Interviewer: The target is ribosomal RNA large subunit methyltransferase H from Pseudomonas putida.

Target sequence: MRLRLIAVGSRMPKWVEEGWHEYAKRLPAELSLELVEIPLNTRGKNADVARLIRQEGEAMLSKVQPGERIVTLEVHGKPWSTEQLATELDRWRLDARTVNLMVGGPEGLAPEVCARAEQRWSLSPLTLPHPLVRILIGEQIYRAWTVLSGHPYHK

Starting minibinder: DNDEIKELEEVIEELEEAIERIKRELKKGDLSEAEREQYMAILEVLEEMILPLKKRLEEMMKKEKQ

This is the structural model for those sequences.
């Protein structure tokens, strides 16, 4: 099973990279989780935020191949419990398509990205600090995997 | 050095703010069962993450003095 986290934000501090790898390295060989970083466009004083969000969305969608599953991370998505995420992870494994988890920049995902989502997942009703989102997703995927495999971490 | 310390301080501050907001939402009690479980899991992770970051900041500040 191949998962890709397509996230707006590149050139992160070393502690962010270390946090990401801490959870990604715990995943079994049969569950690949890859990080794909999309550059965050600079918000100037008079920035057209809607256009910048669209540009980020276009870059994100350019990484997705035809037939691949798109799952967006959105505040108003479904608040999956660990057990529900484990159910979805098992479903994705059986479907055998690459799954693209899409995480927008500070202002969120472009409407075009959301429109292509097969599923919408809410990590938190609150906006979390941008660098942490990728780490939390890595942890949540690992936790859900431990439910599927019977590992005690998920308690 | 000073830039990395400043970045780390800002992140710790953001983490503390996020932790406090999550605690307030849990206290309000208008969350669904799934939302509550999700918040509690996130809170656990954030609290686990902030400790190593504070230790790293402390170590970097000691190096600055040396």
């Amino acid at each position: 099973m191949r998962l890709r986290l397509i996230a707006v934000g590149s050139r992160m501090p070393k502690w962010v990279e270390e946090g990401w790898h801490e959870y990604a390295k715990r995943l079994p060989a049969e569950l690949s989780l890859e990080l794909v970083e999309i550059p965050l466009n600079t918000r100037g004083k008079n920035a057209d935020v809607a256009r910048l969000i669209r540009q980020e969305g276009e870059a994100m969608l350019s990484k997705v191949q035809p037939g691949e599953r798109i799952v967006t991370l959105e505040v108003h998505g479904k608040p999956w419990s660990t057990e529900q995420l484990a159910t979805e992870l098992d479903r994705w494994r059986l479907d055998a398509r690459t799954v693209n988890l899409m995480v927008g920049g500070p202002e969120g995902l472009a409407p075009e990205v959301c429109a292509r989502a097969e599923q919408r997942w809410s990590l938190s009703p609150l906006t979390l600090p941008h660098p942490l989102v990728r780490i939390l997703i890595g942890e949540q995927i690992y936790r859900a995997w431990t439910v599927l495999s019977g590992h005690p971490y998920h308690k | 050095d000073n830039d990395e310390i400043k970045e780390l301080e800002e992140v710790i501050e953001e983490l503390e703010e996020a932790i406090e907001r999550i605690k307030r939402e849990l206290k309000k009690g208008d969350l669904s069962e799934a939302e509550r479980e999700q918040y509690m899991a996130i809170l656990e992770v954030l609290e686990e993450m902030i400790l190593p970051l504070k230790k790293r900041l402390e170590e970097m500040m000691k190096k600055e003095k040396q």

Designer: Every structure and outcome here is computed rather than measured, with each effect drawn from a comparison of predicted interfaces.

Interviewer: What does E37D/L53V do to the starting binder?

Designer: It performs about the same in silico, so the starting design remains the incumbent. On binder helix 2, the shorter D37 still rests against target S81 and adds hydrogen bonds to target T82. However, V53 only grazes target W15, which leucine covered, and binder R56 loses its salt bridge to target E18. These effects may cancel.

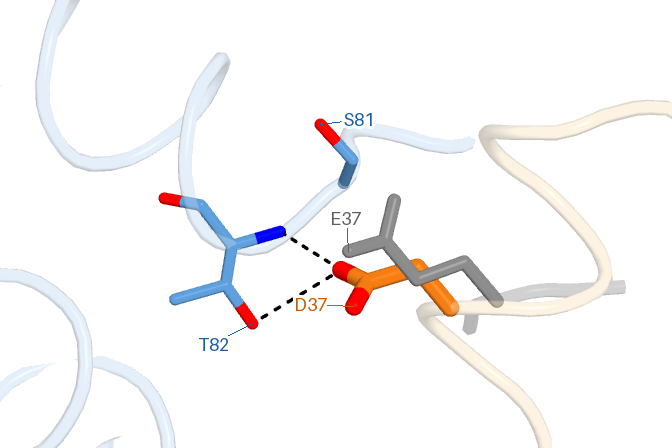
E37D beside target S81 and T82, with the old side chain in gray, the new one in orange and target residues in blue. Only one of the repeated predictions is pictured each time, with dashes for its possible hydrogen bonds; only those that persist from model to model count as bonds in the text.

Interviewer: How does M49L, also on helix 2, fare?

Designer: It brings a predicted gain and joins the incumbent. Both methionine and leucine lie against target I135, while neighbouring binder E48 picks up a hydrogen bond to target Y23. Leucine is less flexible and may seat this stretch of helix better, though its own contact does not explain the gain.

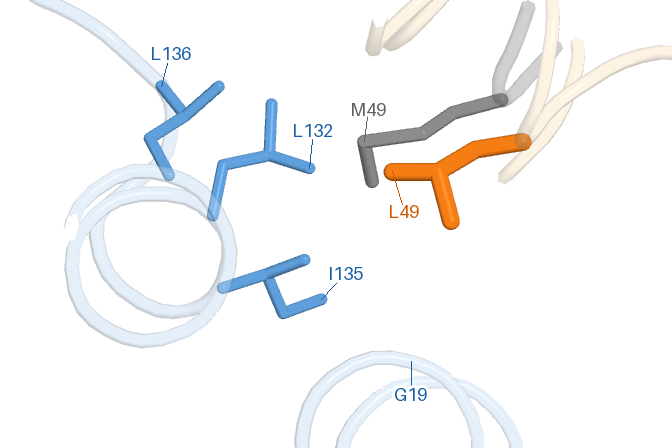
M49L with target G19, L132, I135 and L136.

Interviewer: And E25A, on helix 1?

Designer: The prediction is essentially unchanged, and the substitution is left behind. Glutamate leans on target L126, whereas alanine makes no lasting contact, so that interaction seems to contribute little.

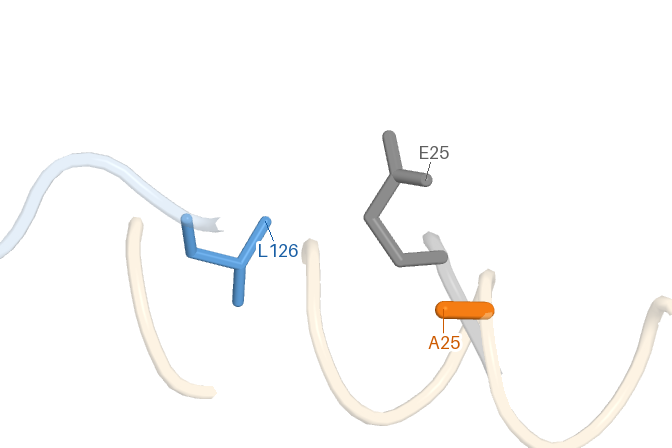
E25A beside target L126.

Interviewer: What happens when E14K reverses a charge on that helix?

Designer: It underperforms in silico and is dropped. Binder E14 sits against target P129, but the lysine variant cannot be placed reliably, so its contacts are unknown. A positive charge may be unwelcome here, although that is only an inference.

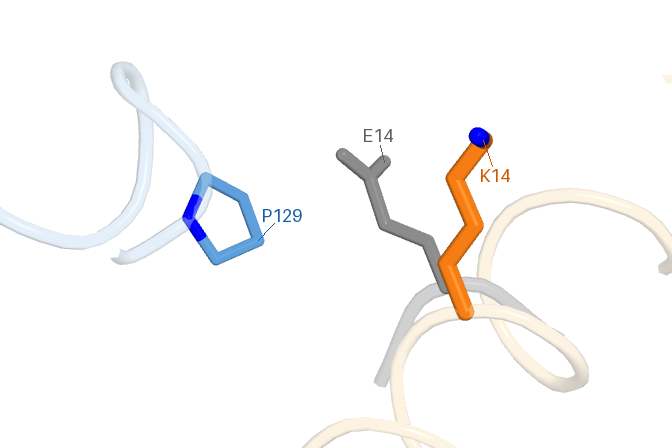
E14K near target P129, with the variant laid onto the earlier design's pose.

Interviewer: What about E37S?

Designer: There is no clear predicted change, and the incumbent stays. Glutamate contacts target S81 and hydrogen-bonds to target T82, while the short serine merely brushes them. In this design, those interactions appear dispensable.

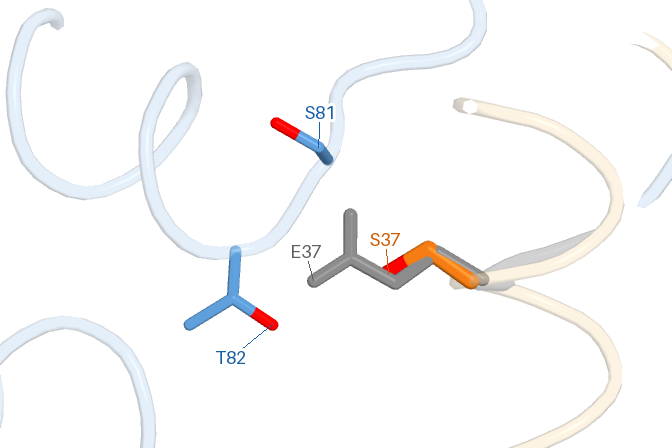
E37S with target S81 and T82.

Interviewer: The next round is A41Q/R56Q, both on helix 2. What comes of it?

Designer: A large predicted gain, and both are carried forward. Binder A41 scarcely reaches target Q140. Glutamine extends far enough to hydrogen-bond to target T82 and Q140 and to lie along target R143. Its amide can both donate and accept hydrogen bonds, which suits this polar patch. Binder R56 only skims target K14 and E18, and Q56 has no persistent contact. The contacts point to Q41, but removing a positive charge near target K14 could also help, and neither substitution is tested alone.

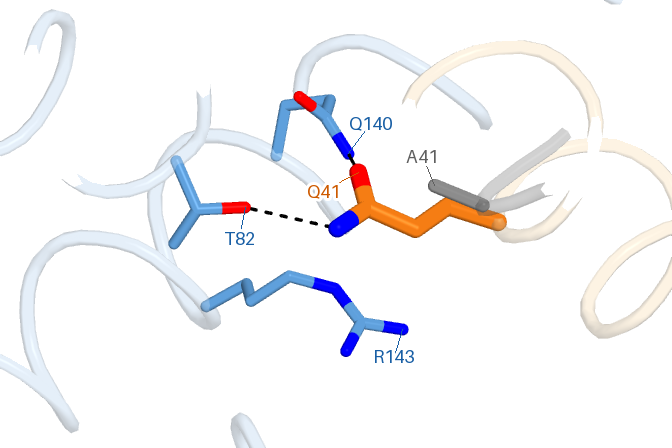
A41Q with target T82, Q140 and R143.

Interviewer: How does Q38N/L53F compare with that incumbent?

Designer: It underperforms by a wide margin in silico. Binder Q38, on helix 2, fits against target P79 and L123 and hydrogen-bonds to the backbone of target W80 and S122, linking two loops. Asparagine, one carbon shorter, bonds to target L123 and S124 instead, and binder E37 loses its bond to the target T82 backbone. F53 contacts target W15 as leucine did. Losing the link between loops is a plausible cause, though the bulkier F53 may contribute.

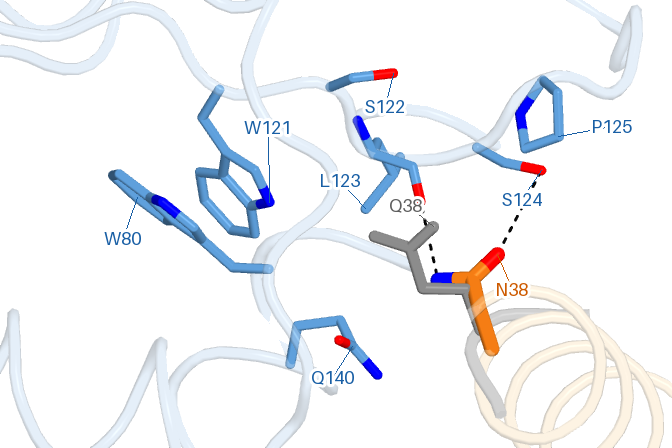
Q38N among target W80, S122, L123 and S124.

Interviewer: What is the result for Q38Y/Y39F?

Designer: The predicted loss is large. Y38 keeps contact with target L123 but makes none of glutamine's backbone hydrogen bonds, and binder E37 again lets go of the target T82 backbone. F39 lies against target P125 and L126 just as tyrosine did. That suggests a rigid ring cannot replace the amide at 38, although the pair does not isolate it.

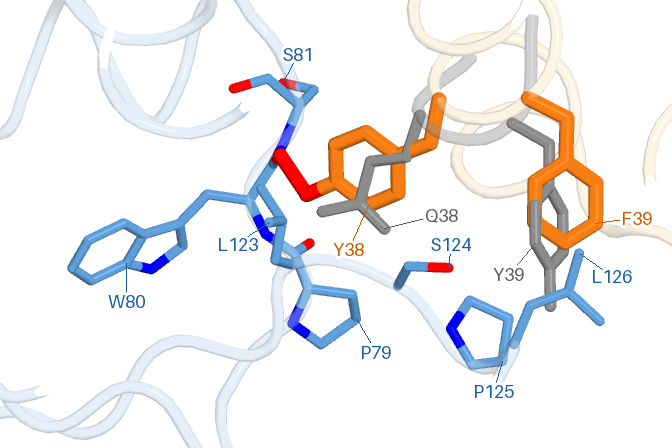
Q38Y/Y39F with target P79, W80, L123, P125 and L126.

Interviewer: And E37N/I42T?

Designer: This pair also underperforms heavily in silico. N37 gives up glutamate's hydrogen bonds to target T82. On helix 2, I42 rests on target L136, whereas the smaller, polar threonine meets target P125 as the whole binder shifts. Helix 1 gains contacts with target W15, P129 and L132, but binder R21 and Q38 lose backbone bonds to target T127 and W80, respectively. Since serine was tolerated at 37 earlier, I suspect the loss of hydrophobic bulk at 42.

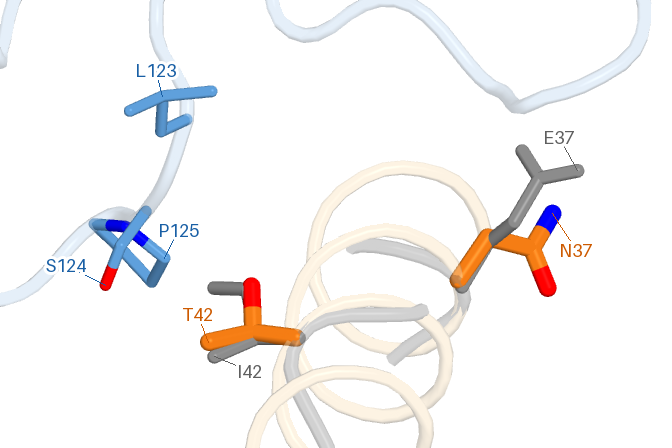
E37N/I42T near target L123, S124 and P125, with the old binder laid onto the new pose.

Interviewer: Where does E35L/Q38V land?

Designer: Far below the incumbent in silico. On helix 2, L35 retains glutamate's contact with target P125 but loses target P79. V38 hardly reaches target W80 and L123, its side chain cannot hydrogen-bond, and binder E37 loses its bond to the target T82 backbone. Each replacement of Q38 has come with a large predicted loss, which implicates that glutamine, though always alongside another substitution.

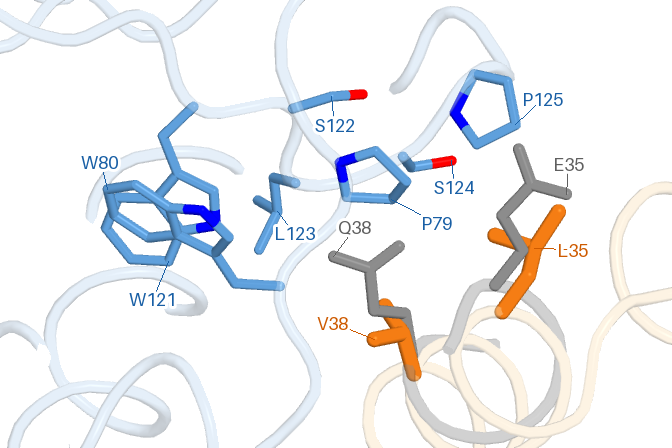
E35L/Q38V with target P79, W80, S122, L123 and P125.

Interviewer: What does E14L/A34M do?

Designer: It comes out roughly level in silico, so neither is kept. Binder A34, on helix 2, touches target S81, and methionine spreads onto target P79 and W80 too. Meanwhile, binder Q38 loses its contact with that proline and its bond to that tryptophan's backbone, so this may be an even trade. L14 still meets target P129, suggesting that position 14 does not require a negative charge.

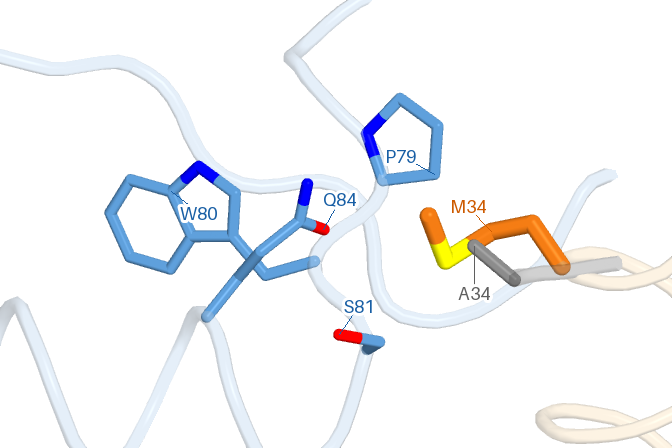
A34M with target P79, W80, S81 and Q84.

Interviewer: How about I42V/E44N?

Designer: It gives a large predicted loss. Valine still reaches target L136, with one carbon less to fill the space. N44 loses glutamate's salt bridge from helix 2 to target R143, and binder Q38 loses its bond to the target W80 backbone. Looser packing or the missing charge pair could be responsible, and this round cannot separate them.

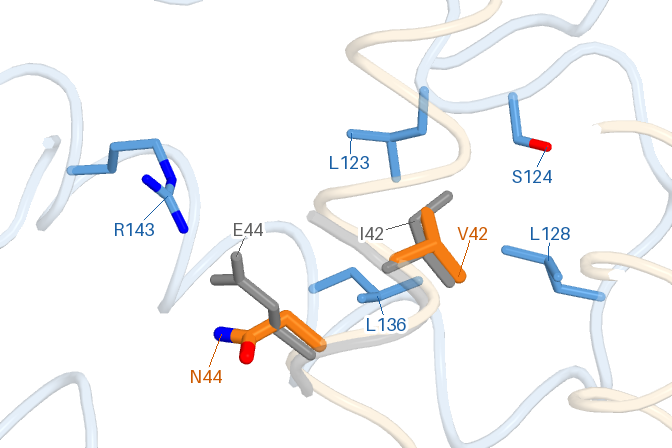
I42V/E44N with target L123, L128, L136 and R143.

Interviewer: Back on helix 1, what follows from A18F?

Designer: It outperforms the incumbent in silico and takes its place. Alanine makes only glancing contact with target P129, while the phenylalanine ring settles against target L126, L128, P129 and L132. Covering that hydrophobic patch apparently outweighs what is lost: binder E14's contact with target P129, and the bonds from binder R21 and Q38 to the backbone of target T127 and W80.

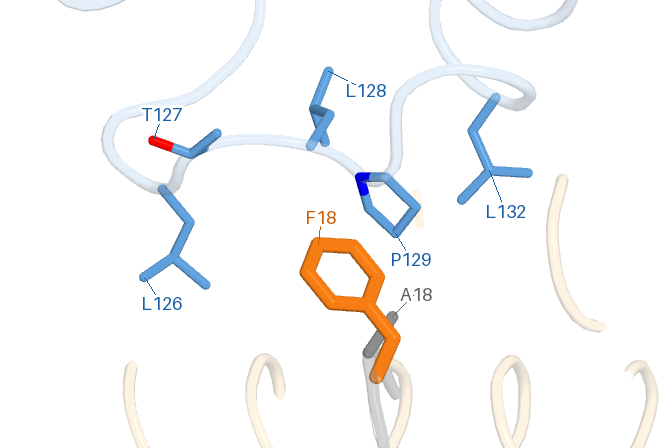
A18F with target L126, L128, P129 and L132.

Interviewer: What do the predictions say about E35Q/Y39L?

Designer: There is a predicted gain, and both enter the incumbent. Q35 keeps glutamate's contacts with target P79 and P125 without the charge. L39 stays on target P125 and L126, giving up tyrosine's hydrogen bond to the latter's backbone. Binder L31, in the connecting loop, now reaches target P125, and binder Q38 regains its bond to target W80. The pair may let the binder sit more snugly against these loops, but neither can be credited alone.

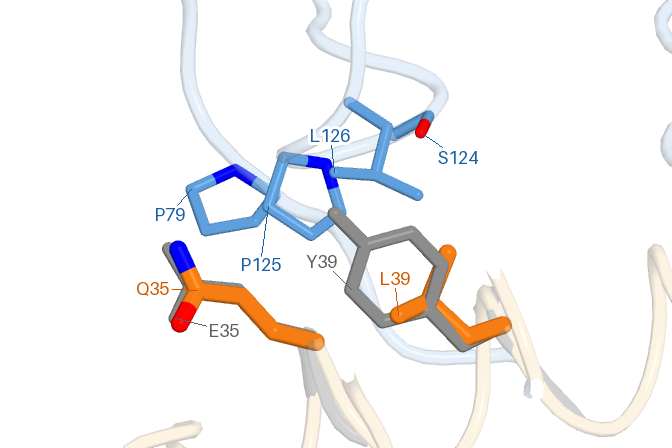
E35Q/Y39L with target P79, S124, P125 and L126.

Interviewer: And E25A/E44A?

Designer: Neither a gain nor a loss is predicted, so the incumbent holds. Here A25 maintains glutamate's contact with target L126, while A44 forfeits the salt bridge to target R143. That bridge therefore looks optional, which shifts suspicion for the I42V/E44N loss toward valine. Still, the surrounding design differs, and asparagine, which favors helices less than alanine, may carry its own cost.

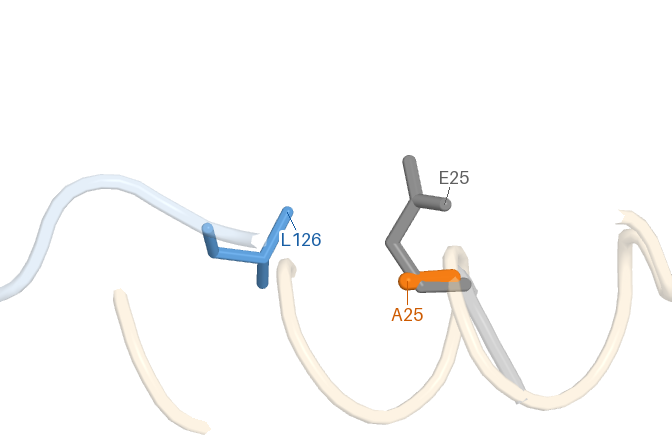
E25A next to target L126.

Interviewer: How does F18M fare?

Designer: It roughly matches the incumbent in silico, and F18 stays. Methionine also covers target L126, L128 and P129. It misses target L132, as binder L15 now does, while binder I42 gains contact with target L128. A sizeable hydrophobic side chain seems sufficient here, even without a ring.

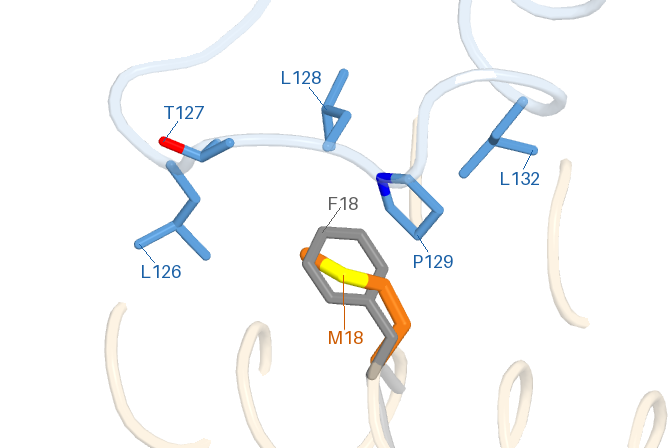
F18M with target L126, L128, P129 and L132.

Interviewer: Which design is best overall?

Designer: The one carrying A18F/E35Q/Y39L/A41Q/M49L/R56Q. It far outperforms the starting binder in silico, and its interface is predicted with confidence.

Final sequence: DNDEIKELEEVIEELEEFIERIKRELKKGDLSEAQREQLMQILEVLEELILPLKKQLEEMMKKEKQ

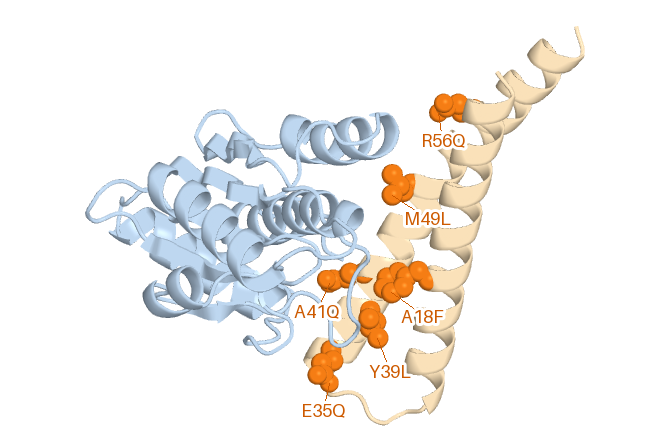
The whole final complex, with the target in pale blue, the binder in pale orange and side chains that differ from the start as orange spheres.

Interviewer: What does this target want from a binder?

Designer: The predictions favor well-placed amides beside hydrophobic packing. On helix 2, they favor glutamine at 38, reaching the backbone of target W80 and S122, glutamine at 41, bonding to target T82 and Q140, and isoleucine at 42, against target L136. The evidence for all three comes from paired substitutions.

Single substitutions support a large hydrophobic residue at binder position 18, either phenylalanine or methionine, over target L126, L128 and P129. They also support leucine at 49, which in the final model joins binder V11, L15 and L53 around target W15. Binder Q35 and L39 are favored together beside target P125.

The predictions argue against lysine at binder position 14 and, less directly, against replacing Q38 or making position 42 smaller or polar. Binder glutamates 25, 37 and 44 look more negotiable, so a hydrogen bond or salt bridge in a model does not by itself show that a residue is needed.